Engineer: The target is a DUF6884 domain-containing protein from Bacillaceae, possibly just one domain of it.

Target sequence: MEGIEKLYVIPSGKPKIWDHHPELEAVKASEAYTGTFHRLLQQYVRMLAVDWVIISPKYGILGPEDIVPESYNLSFRMKNNPNIISIDEMRSQLAQKQLLDVENVIMLGGKKFIPIIEKLFPKALHDYPLYGSKGIGDMQRRLKDAINHEREL

Starting minibinder: SDRPRPGETPQEFFARRLAELNARLDRLERRLAAGEGSRAETLRQIKDTYEAMNVAGARLLASQ

A model of the two together, with the target as the first chain:
């Protein structure tokens, strides 16, 4: 068995550092996304001390030290938008990061990510711990509870 | 703050509403941790705030 066994994937979200700091230029991916849900996700994966990446509709697969050069307003829900990163490009990014062959993918997003994760990681097992939550409030409550009790979802 | 501002899109409104609900949640959780006021009432208000966030989040998604 080679490579990592488990990879956590977290959504970027819409709120970004440039919303309140428009003078900034490029920033690290770990600093670019400022929504409460995203910040809780980062807190959760850092607490677990696991391998994790951010998935961005513009920049694709981002490690925490990768650079986000500027703000954007894109969503995977936008159909036929040519500015949304392709599955093929994201698979190329995963190959460059040596992440294509992970055995288990934990996706910390809602059901819209299921077809994306299936295309990115067709050979991996997939888990969606937050799927079935009542909405974003319920997701945040579950994350805070997991963090407070130092346990997995 | 319960109403859209002039020129505010529905997306901007519901995003701002979520930010306001998160700020309220922070205040309630600090009150709970400090042991201030009625614990039962604070827990009820926390629950109501999460439910309001579920609604605002669903409306934000519908506006996109």
């Amino acid at each position: 068995m080679e490579g990592i066994e488990k990879l956590y994937v977290i959504p970027s979200g819409k709120p970004k550092i440039w919303d309140h700091h428009p003078e900034l230029e490029a920033v690290k991916a770990s600093e670019a996304y400022t929504g409460t849900f995203h910040r809780l996700l980062q807190q959760y994966v850092r607490m677990l001390a696991v391998d994790w990446v951010i998935i961005s509709p513009k920049y694709g697969i981002l490690g925490p030290e990768d650079i986000v050069p500027e703000s954007y307003n894109l969503s995977f829900r936008m159909k036929n938008n040519p500015n949304i990163i392709s599955i093929d490009e994201m698979r190329s990014q995963l190959a460059q990061k040596q992440l294509l062959d992970v055995e288990n993918v934990i996706m910390l997003g809602g059901k819209k990510f299921i077809p994306i994760i299936e295309k990115l990681f067709p050979k991996a097992l997939h888990d969606y711990p937050l799927y079935g939550s009542k909405g974003i409030g319920d997701m945040q409550r579950r994350l805070k509870d997991a963090i407070n009790h130092e346990r997995e979802l | 703050s319960d109403r859209p501002r002039p020129g505010e899109t529905p997306q901007e409104f519901f995003a701002r509403r979520l930010a306001e609900l998160n700020a309220r949640l922070d205040r309630l959780e600090r009150r709970l941790a400090a042991g201030e006021g009625s614990r039962a009432e604070t827990l009820r208000q926390i629950k109501d705030t999460y439910e309001a966030m579920n609604v605002a989040g669903a409306r934000l998604l519908a506006s996109q």

Analyst: All the structures and binding effects here come from a prediction model, not from laboratory measurements.

Engineer: Can you tell me whether Asn22→Ile, Leu25→Gly and Tyr50→Phe together improve or worsen binding to the target?

Analyst: They worsen predicted binding greatly, and the variant has no reliable placement on the target. In the starting design, Asn22 in the binder's first helix rests against the target's Thr36 and hydrogen bonds to Gln140, while Leu25 grazes the target's Lys144. Tyr50, in the second helix, lies across the target's Gly137, Gln140 and Arg141. Isoleucine cannot make that hydrogen bond, glycine tends to loosen a helix, and phenylalanine lacks tyrosine's hydroxyl. Any of these could contribute.

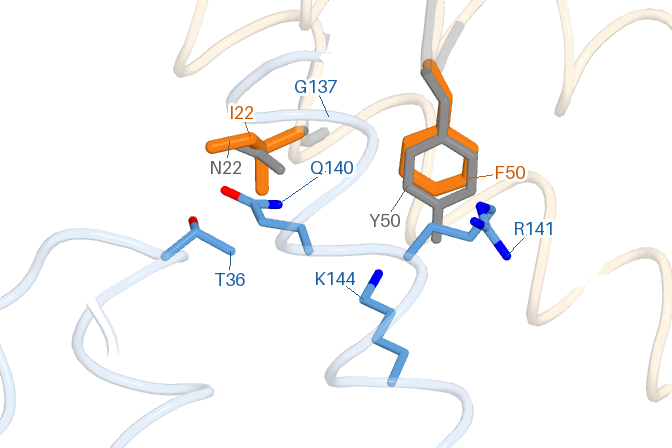
Tyr50→Phe and Asn22→Ile are superimposed on the earlier pose near the target's Thr36, Gly137, Gln140 and Arg141, with old side chains gray, new ones orange and target residues blue. The close-ups each come from a single predicted structure, whose polar contacts are dashed; the discussion ignores those that don't recur across predictions.

Engineer: How's binding affected by Asn22→Gln alone?

Analyst: Very negatively, in the prediction. Gln22 still touches the target's Thr36, but the hydrogen bond to Gln140 is gone. The binder shifts, and its Glu29 stops packing against the target's Lys144. Glutamine offers the same amide on a longer side chain, so I infer that reach matters here as well as polarity.

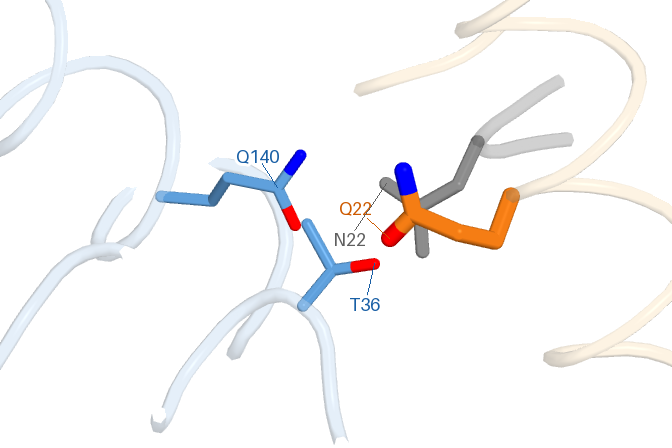
Asn22→Gln is shown with the target's Thr36 and Gln140.

Engineer: Is the variant with Leu18→Val, Tyr50→Lys and Asn54→Glu a stronger binder?

Analyst: No, it's predicted to be much weaker, with no dependable binding position. Leu18, in the first helix, only brushes the target's Ile136. Asn54, in the second, nestles against the target's Lys134, Gly135 and Gly137 and hydrogen bonds to the backbone of Ile136, Gly137 and Asp138. Glutamate is longer and would bring negative charge near Asp138, while Lys50 would replace a ring with positive charge near the target's Arg141. Both are plausible problems, but their effects can't be separated.

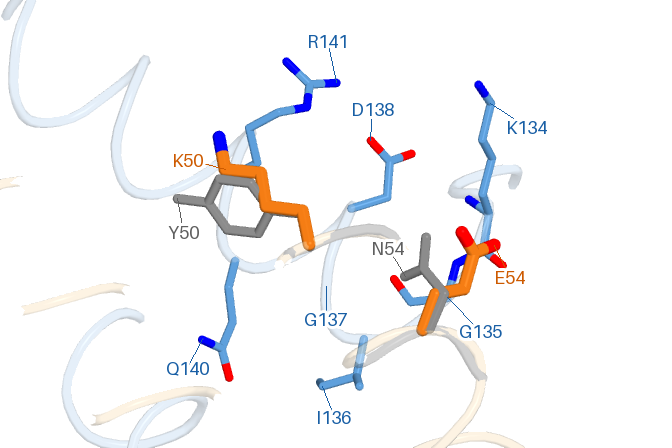
Asn54→Glu and Tyr50→Lys are superimposed on the earlier pose beside the target's Lys134 to Asp138, Gln140 and Arg141.

Engineer: Is the Tyr50→Gly variant expected to keep, gain or lose binding?

Analyst: It's likely to lose a great deal, and the model can't settle on where it sits. This swap isolates position 50, removing the side chain that covers the target's Gly137, Gln140 and Arg141. A target glycine leaves room for a broad ring to approach its helix closely, so that lost cover probably matters. Glycine may also weaken the binder's own helix.

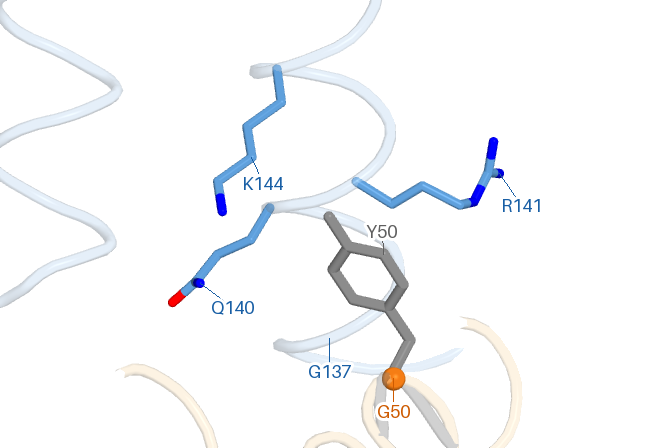
Tyr50→Gly is superimposed on the earlier pose with the target's Gly137, Gln140, Arg141 and Lys144.

Engineer: Does Glu29→Arg compromise recognition of the target?

Analyst: Yes, predicted recognition suffers. Glu29, in the first helix, lies against the target's Lys144 and forms a salt bridge with it. Arginine reverses the charge, and the binder takes a different position, where Arg29 pairs with the target's Glu89 and hydrogen bonds to the backbone of Lys58. Those contacts apparently don't make up for the original arrangement.

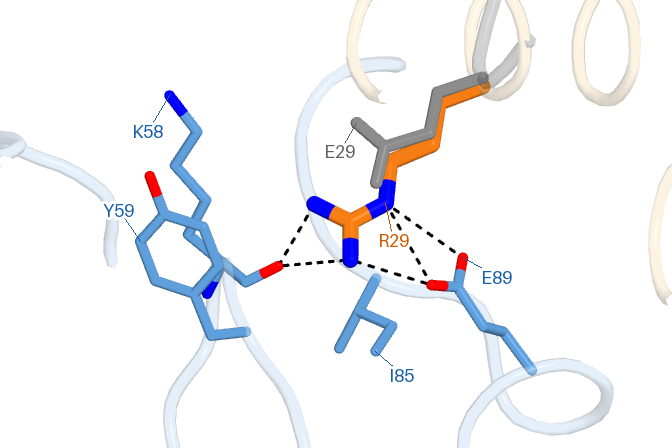
Glu29→Arg is shown with the two designs superimposed, near the target's Lys58, Tyr59, Ile85 and Glu89.

Engineer: Do Leu18→Met, Tyr50→Gln and Met53→Phe improve or worsen binding?

Analyst: They worsen it sharply in the model. The binder sits differently, and none of the new residues keeps a consistent hold on the target. Met53, in the second helix, originally joins Tyr50 against the target's Gly137. A rigid phenylalanine might fit poorly there, but this variant also gives up the Tyr50 ring and alters the binder's light contact with Ile136, so the cause is unresolved.

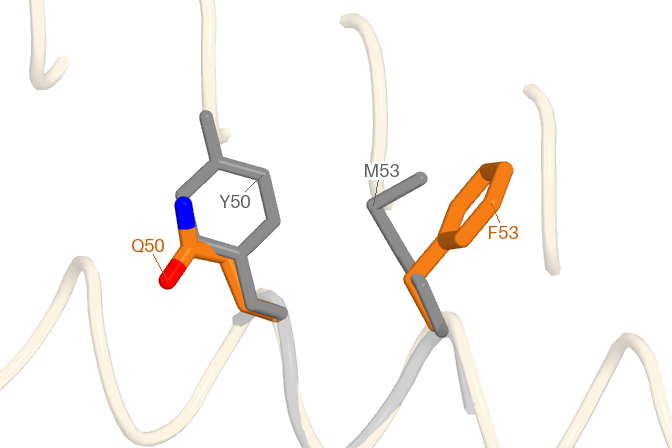
Tyr50→Gln and Met53→Phe are shown with the designs superimposed and no target residue near enough to draw.

Engineer: What happens to binding with Asp26→Glu, Tyr50→Lys and Leu61→Phe?

Analyst: Predicted binding falls steeply. Asp26, in the first helix, originally skims the target's Lys144, and Leu61, late in the second, leans on the target's Arg77. The binder now moves, and none of the swapped residues makes lasting contact. Losing Tyr50 could be enough to explain it, so this says little about the other positions.

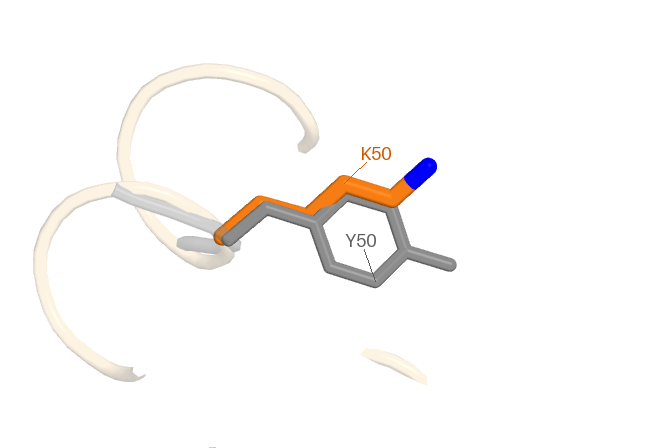
Tyr50→Lys is shown with the designs superimposed and no target residue within drawing range.

Engineer: Is the variant with Leu32→Ala, Ser38→Asp and Arg59→Ala a stronger binder?

Analyst: No, it's predicted to bind about as well. These positions lie in the binder's first helix, connecting loop and second helix, respectively. None engages the target consistently before or after, which probably explains the tolerance. The starting design remains the best design so far.

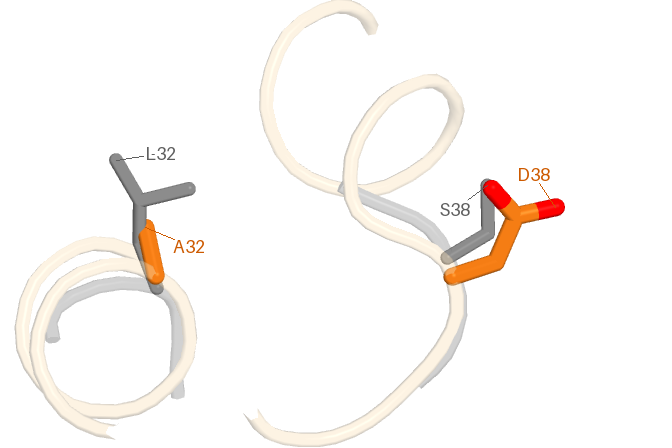
Leu32→Ala and Ser38→Asp are shown with no target residue close enough to appear.

Engineer: Should a variant with Tyr50→Leu, Asn54→Gln and Gln64→Tyr keep, gain or lose binding?

Analyst: It's expected to lose heavily. The binder adopts another position, with none of these residues steadily touching the target. Leucine lacks Tyr50's flat ring, and glutamine may be too long to reproduce Asn54's hydrogen bonds to the target backbone. Gln64, at the binder's tip, has only a glancing contact with the target's Arg77 to lose. I suspect the first two swaps, though neither is isolated.

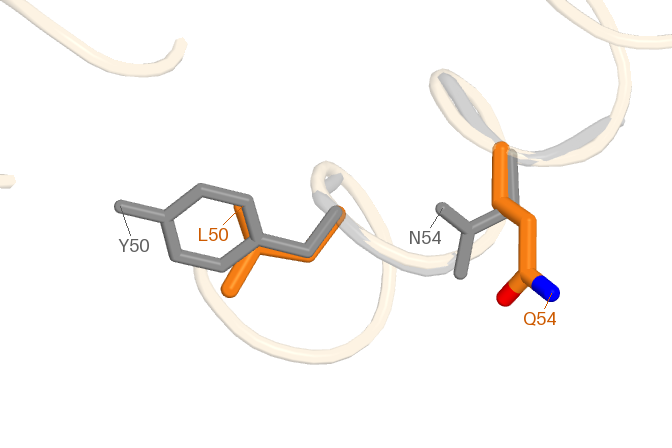
Asn54→Gln and Tyr50→Leu are shown with the designs superimposed and no target residue nearby to draw.

Engineer: Do Leu25→Gln, Glu29→Gln and Tyr50→Asn compromise recognition?

Analyst: Yes, severely, according to the prediction. The binder relocates: Gln29 meets the target's Asp66 and Ile67, hydrogen bonding to the Ile67 backbone, while Asn50 touches the target's Tyr59. Gln25 finds no regular partner. Removing both the charge that pairs with the target's Lys144 and the ring over Gly137 plausibly leaves too little to hold the original site.

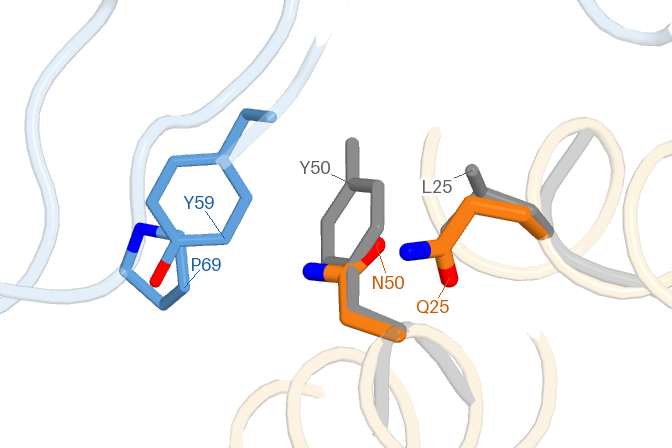
Tyr50→Asn and Leu25→Gln are shown with the designs superimposed, near the target's Tyr59 and Pro69.

Engineer: Can you tell me whether Ala15→Tyr improves or worsens binding?

Analyst: It improves predicted binding. Ala15, in the first helix, has no sustained contact with the target. Tyrosine reaches the target's loop residues Lys14 and Pro15, and the binder's Gln11 now settles against Lys14 too. An aromatic ring suits both proline's ring and lysine's hydrocarbon stem, so the gain probably comes from extending the interface. This becomes the best design so far, and Tyr15 carries forward.

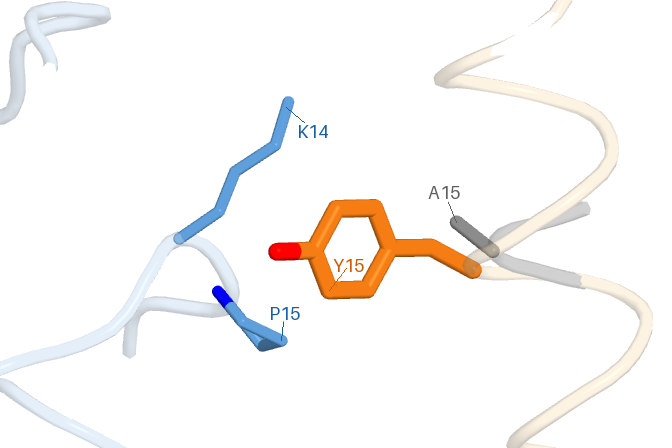
Ala15→Tyr is shown with the target's Lys14 and Pro15.

Engineer: How's binding affected by Gly57→Glu?

Analyst: Hardly at all, in the model. Gly57, in the second helix, has no stable target contact, whereas glutamate lies against the target's Ile136 and hydrogen bonds to its backbone. The binder's Met53 also gains contact with the target's Gln140, but Glu29 stops packing against Lys144. The gains and loss may offset each other, and the swap isn't kept.

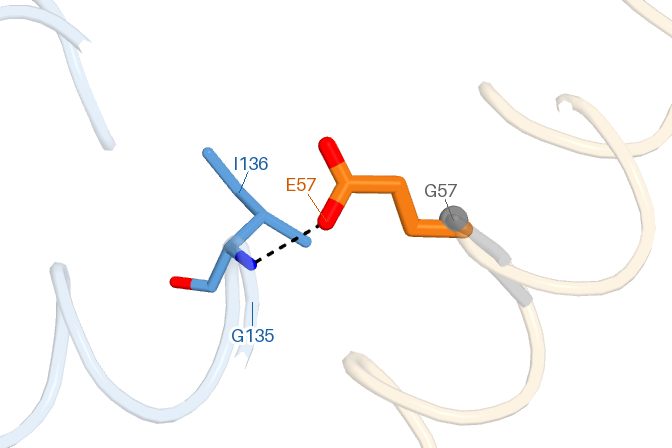
Gly57→Glu is shown with the target's Gly135 and Ile136.

Engineer: Does the variant with Leu18→Met, Asn22→Arg and Tyr50→Pro bind more strongly?

Analyst: No, it's predicted to be far weaker than the best design so far, and its placement is uncertain. In that design, Asn22 hydrogen bonds to the target's Thr36 and Gln140, and arginine is probably too long to do likewise. Proline removes the Tyr50 ring and tends to disrupt helices. Any effect of Met18, at a position just brushing the target's Ile136, is hidden among these changes.

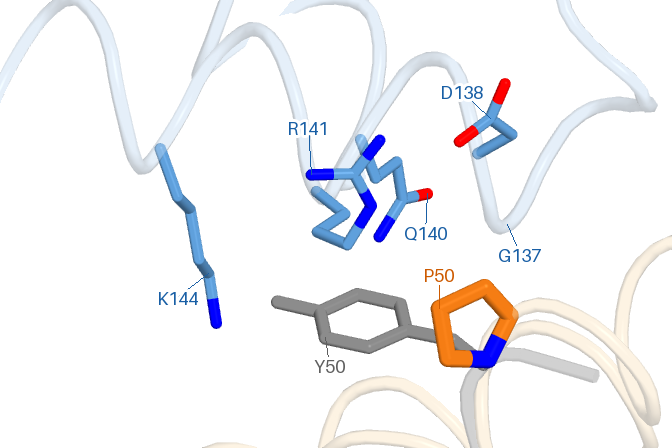
Tyr50→Pro is superimposed on the earlier pose beside the target's Gly137, Asp138, Gln140, Arg141 and Lys144.

Engineer: Is the variant with Leu43→Lys, Gly57→Glu and Leu60→Tyr expected to keep, gain or lose binding?

Analyst: It's likely to gain. All three swaps are in the second helix, but only Glu57 consistently meets the target, again touching Ile136 and hydrogen bonding to its backbone. Elsewhere, the binder's Gln11 gains a hydrogen bond to the target's Asn73, Leu18 closes onto Ile136, and Leu61 rests on Arg77. Glu29 loses its packing against Lys144 but keeps the salt bridge.

Gly57→Glu alone looks neutral, so it can't simply take the credit. Lys43 and Tyr60 may help indirectly, though the contacts don't show how. All three carry forward in the new best design so far.

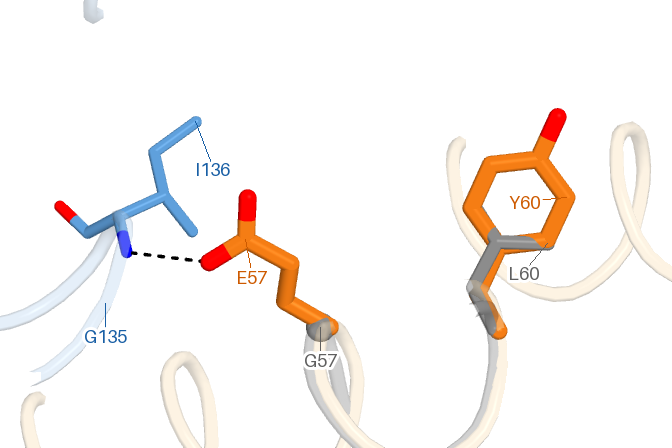
Gly57→Glu and Leu60→Tyr are shown with the target's Gly135 and Ile136.

Engineer: Does Glu29→Tyr compromise recognition of the target?

Analyst: Yes, predicted recognition drops drastically, leaving no trustworthy binding position. Tyrosine is bulky and uncharged, so it cannot replace the salt bridge to the target's Lys144. Together with the arginine result, this suggests that the binder needs a negative charge here.

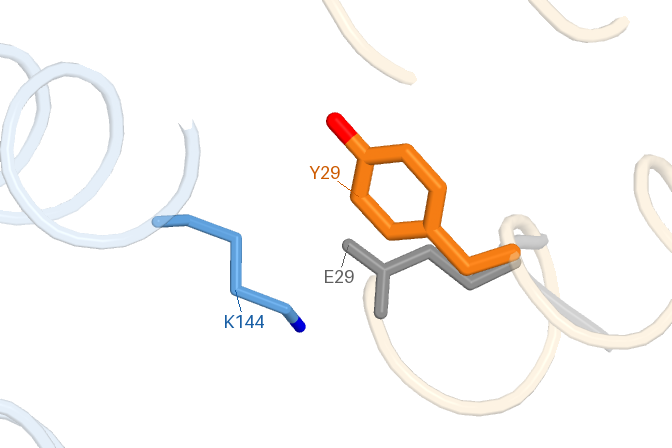
Glu29→Tyr is superimposed on the earlier pose beside the target's Lys144.

Engineer: Does Leu18→Ile improve or worsen binding?

Analyst: Neither; the prediction looks neutral. Leu18 sits against the target's Ile136, while isoleucine, similarly hydrophobic but branched nearer the backbone, only grazes it. Close packing here appears to matter little, and leucine stays.

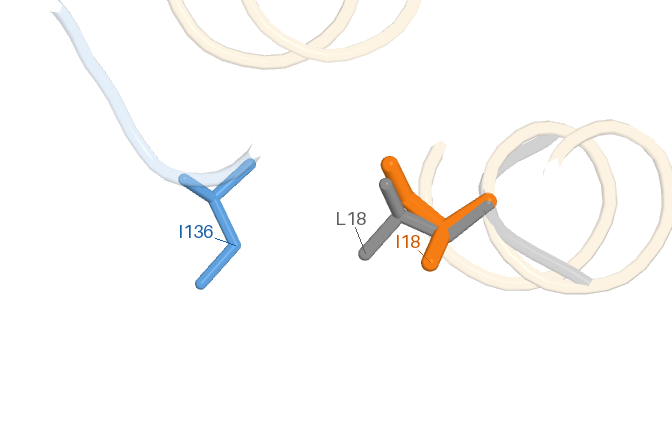
Leu18→Ile is shown with the target's Ile136.

Engineer: Which design comes out best overall?

Analyst: The one carrying Ala15→Tyr, Leu43→Lys, Gly57→Glu and Leu60→Tyr. It's predicted to bind far better than the starting design, with a confidently modelled interface.

Final sequence: SDRPRPGETPQEFFYRRLAELNARLDRLERRLAAGEGSRAETKRQIKDTYEAMNVAEARYLASQ

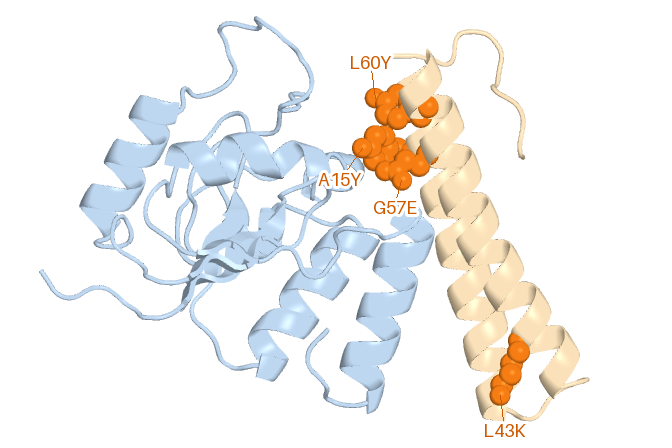
The whole final complex shows the target in pale blue, the binder in pale orange and the side chains changed from the start as orange spheres.

Engineer: What does this target want from a binder?

Analyst: The predictions favor a close fit along the target's helix from Ile136 to Lys144. On the binder, that means a broad ring at Tyr50 over the target's Gly137, Gln140 and Arg141, a short amide at Asn22 bonding to Gln140, and an acid at Glu29 pairing with Lys144. Each has support from a single swap. They also favor keeping the compact Asn54 against the target's Gly137 and Asp138 backbone, though it only changes alongside Tyr50.

Around that core, an aromatic Tyr15 against the target's Lys14 and Pro15 improves predicted binding. The binder's Gln11, Met53, Glu57 and Leu61 supply further contacts, and position 18 accepts leucine or isoleucine. Lys43 and Tyr60 are favored as a set with Glu57.

The predictions argue against lengthening Asn22, removing or reversing Glu29's charge, and replacing Tyr50. Every variant lacking that tyrosine fares far worse, although most carry other swaps too.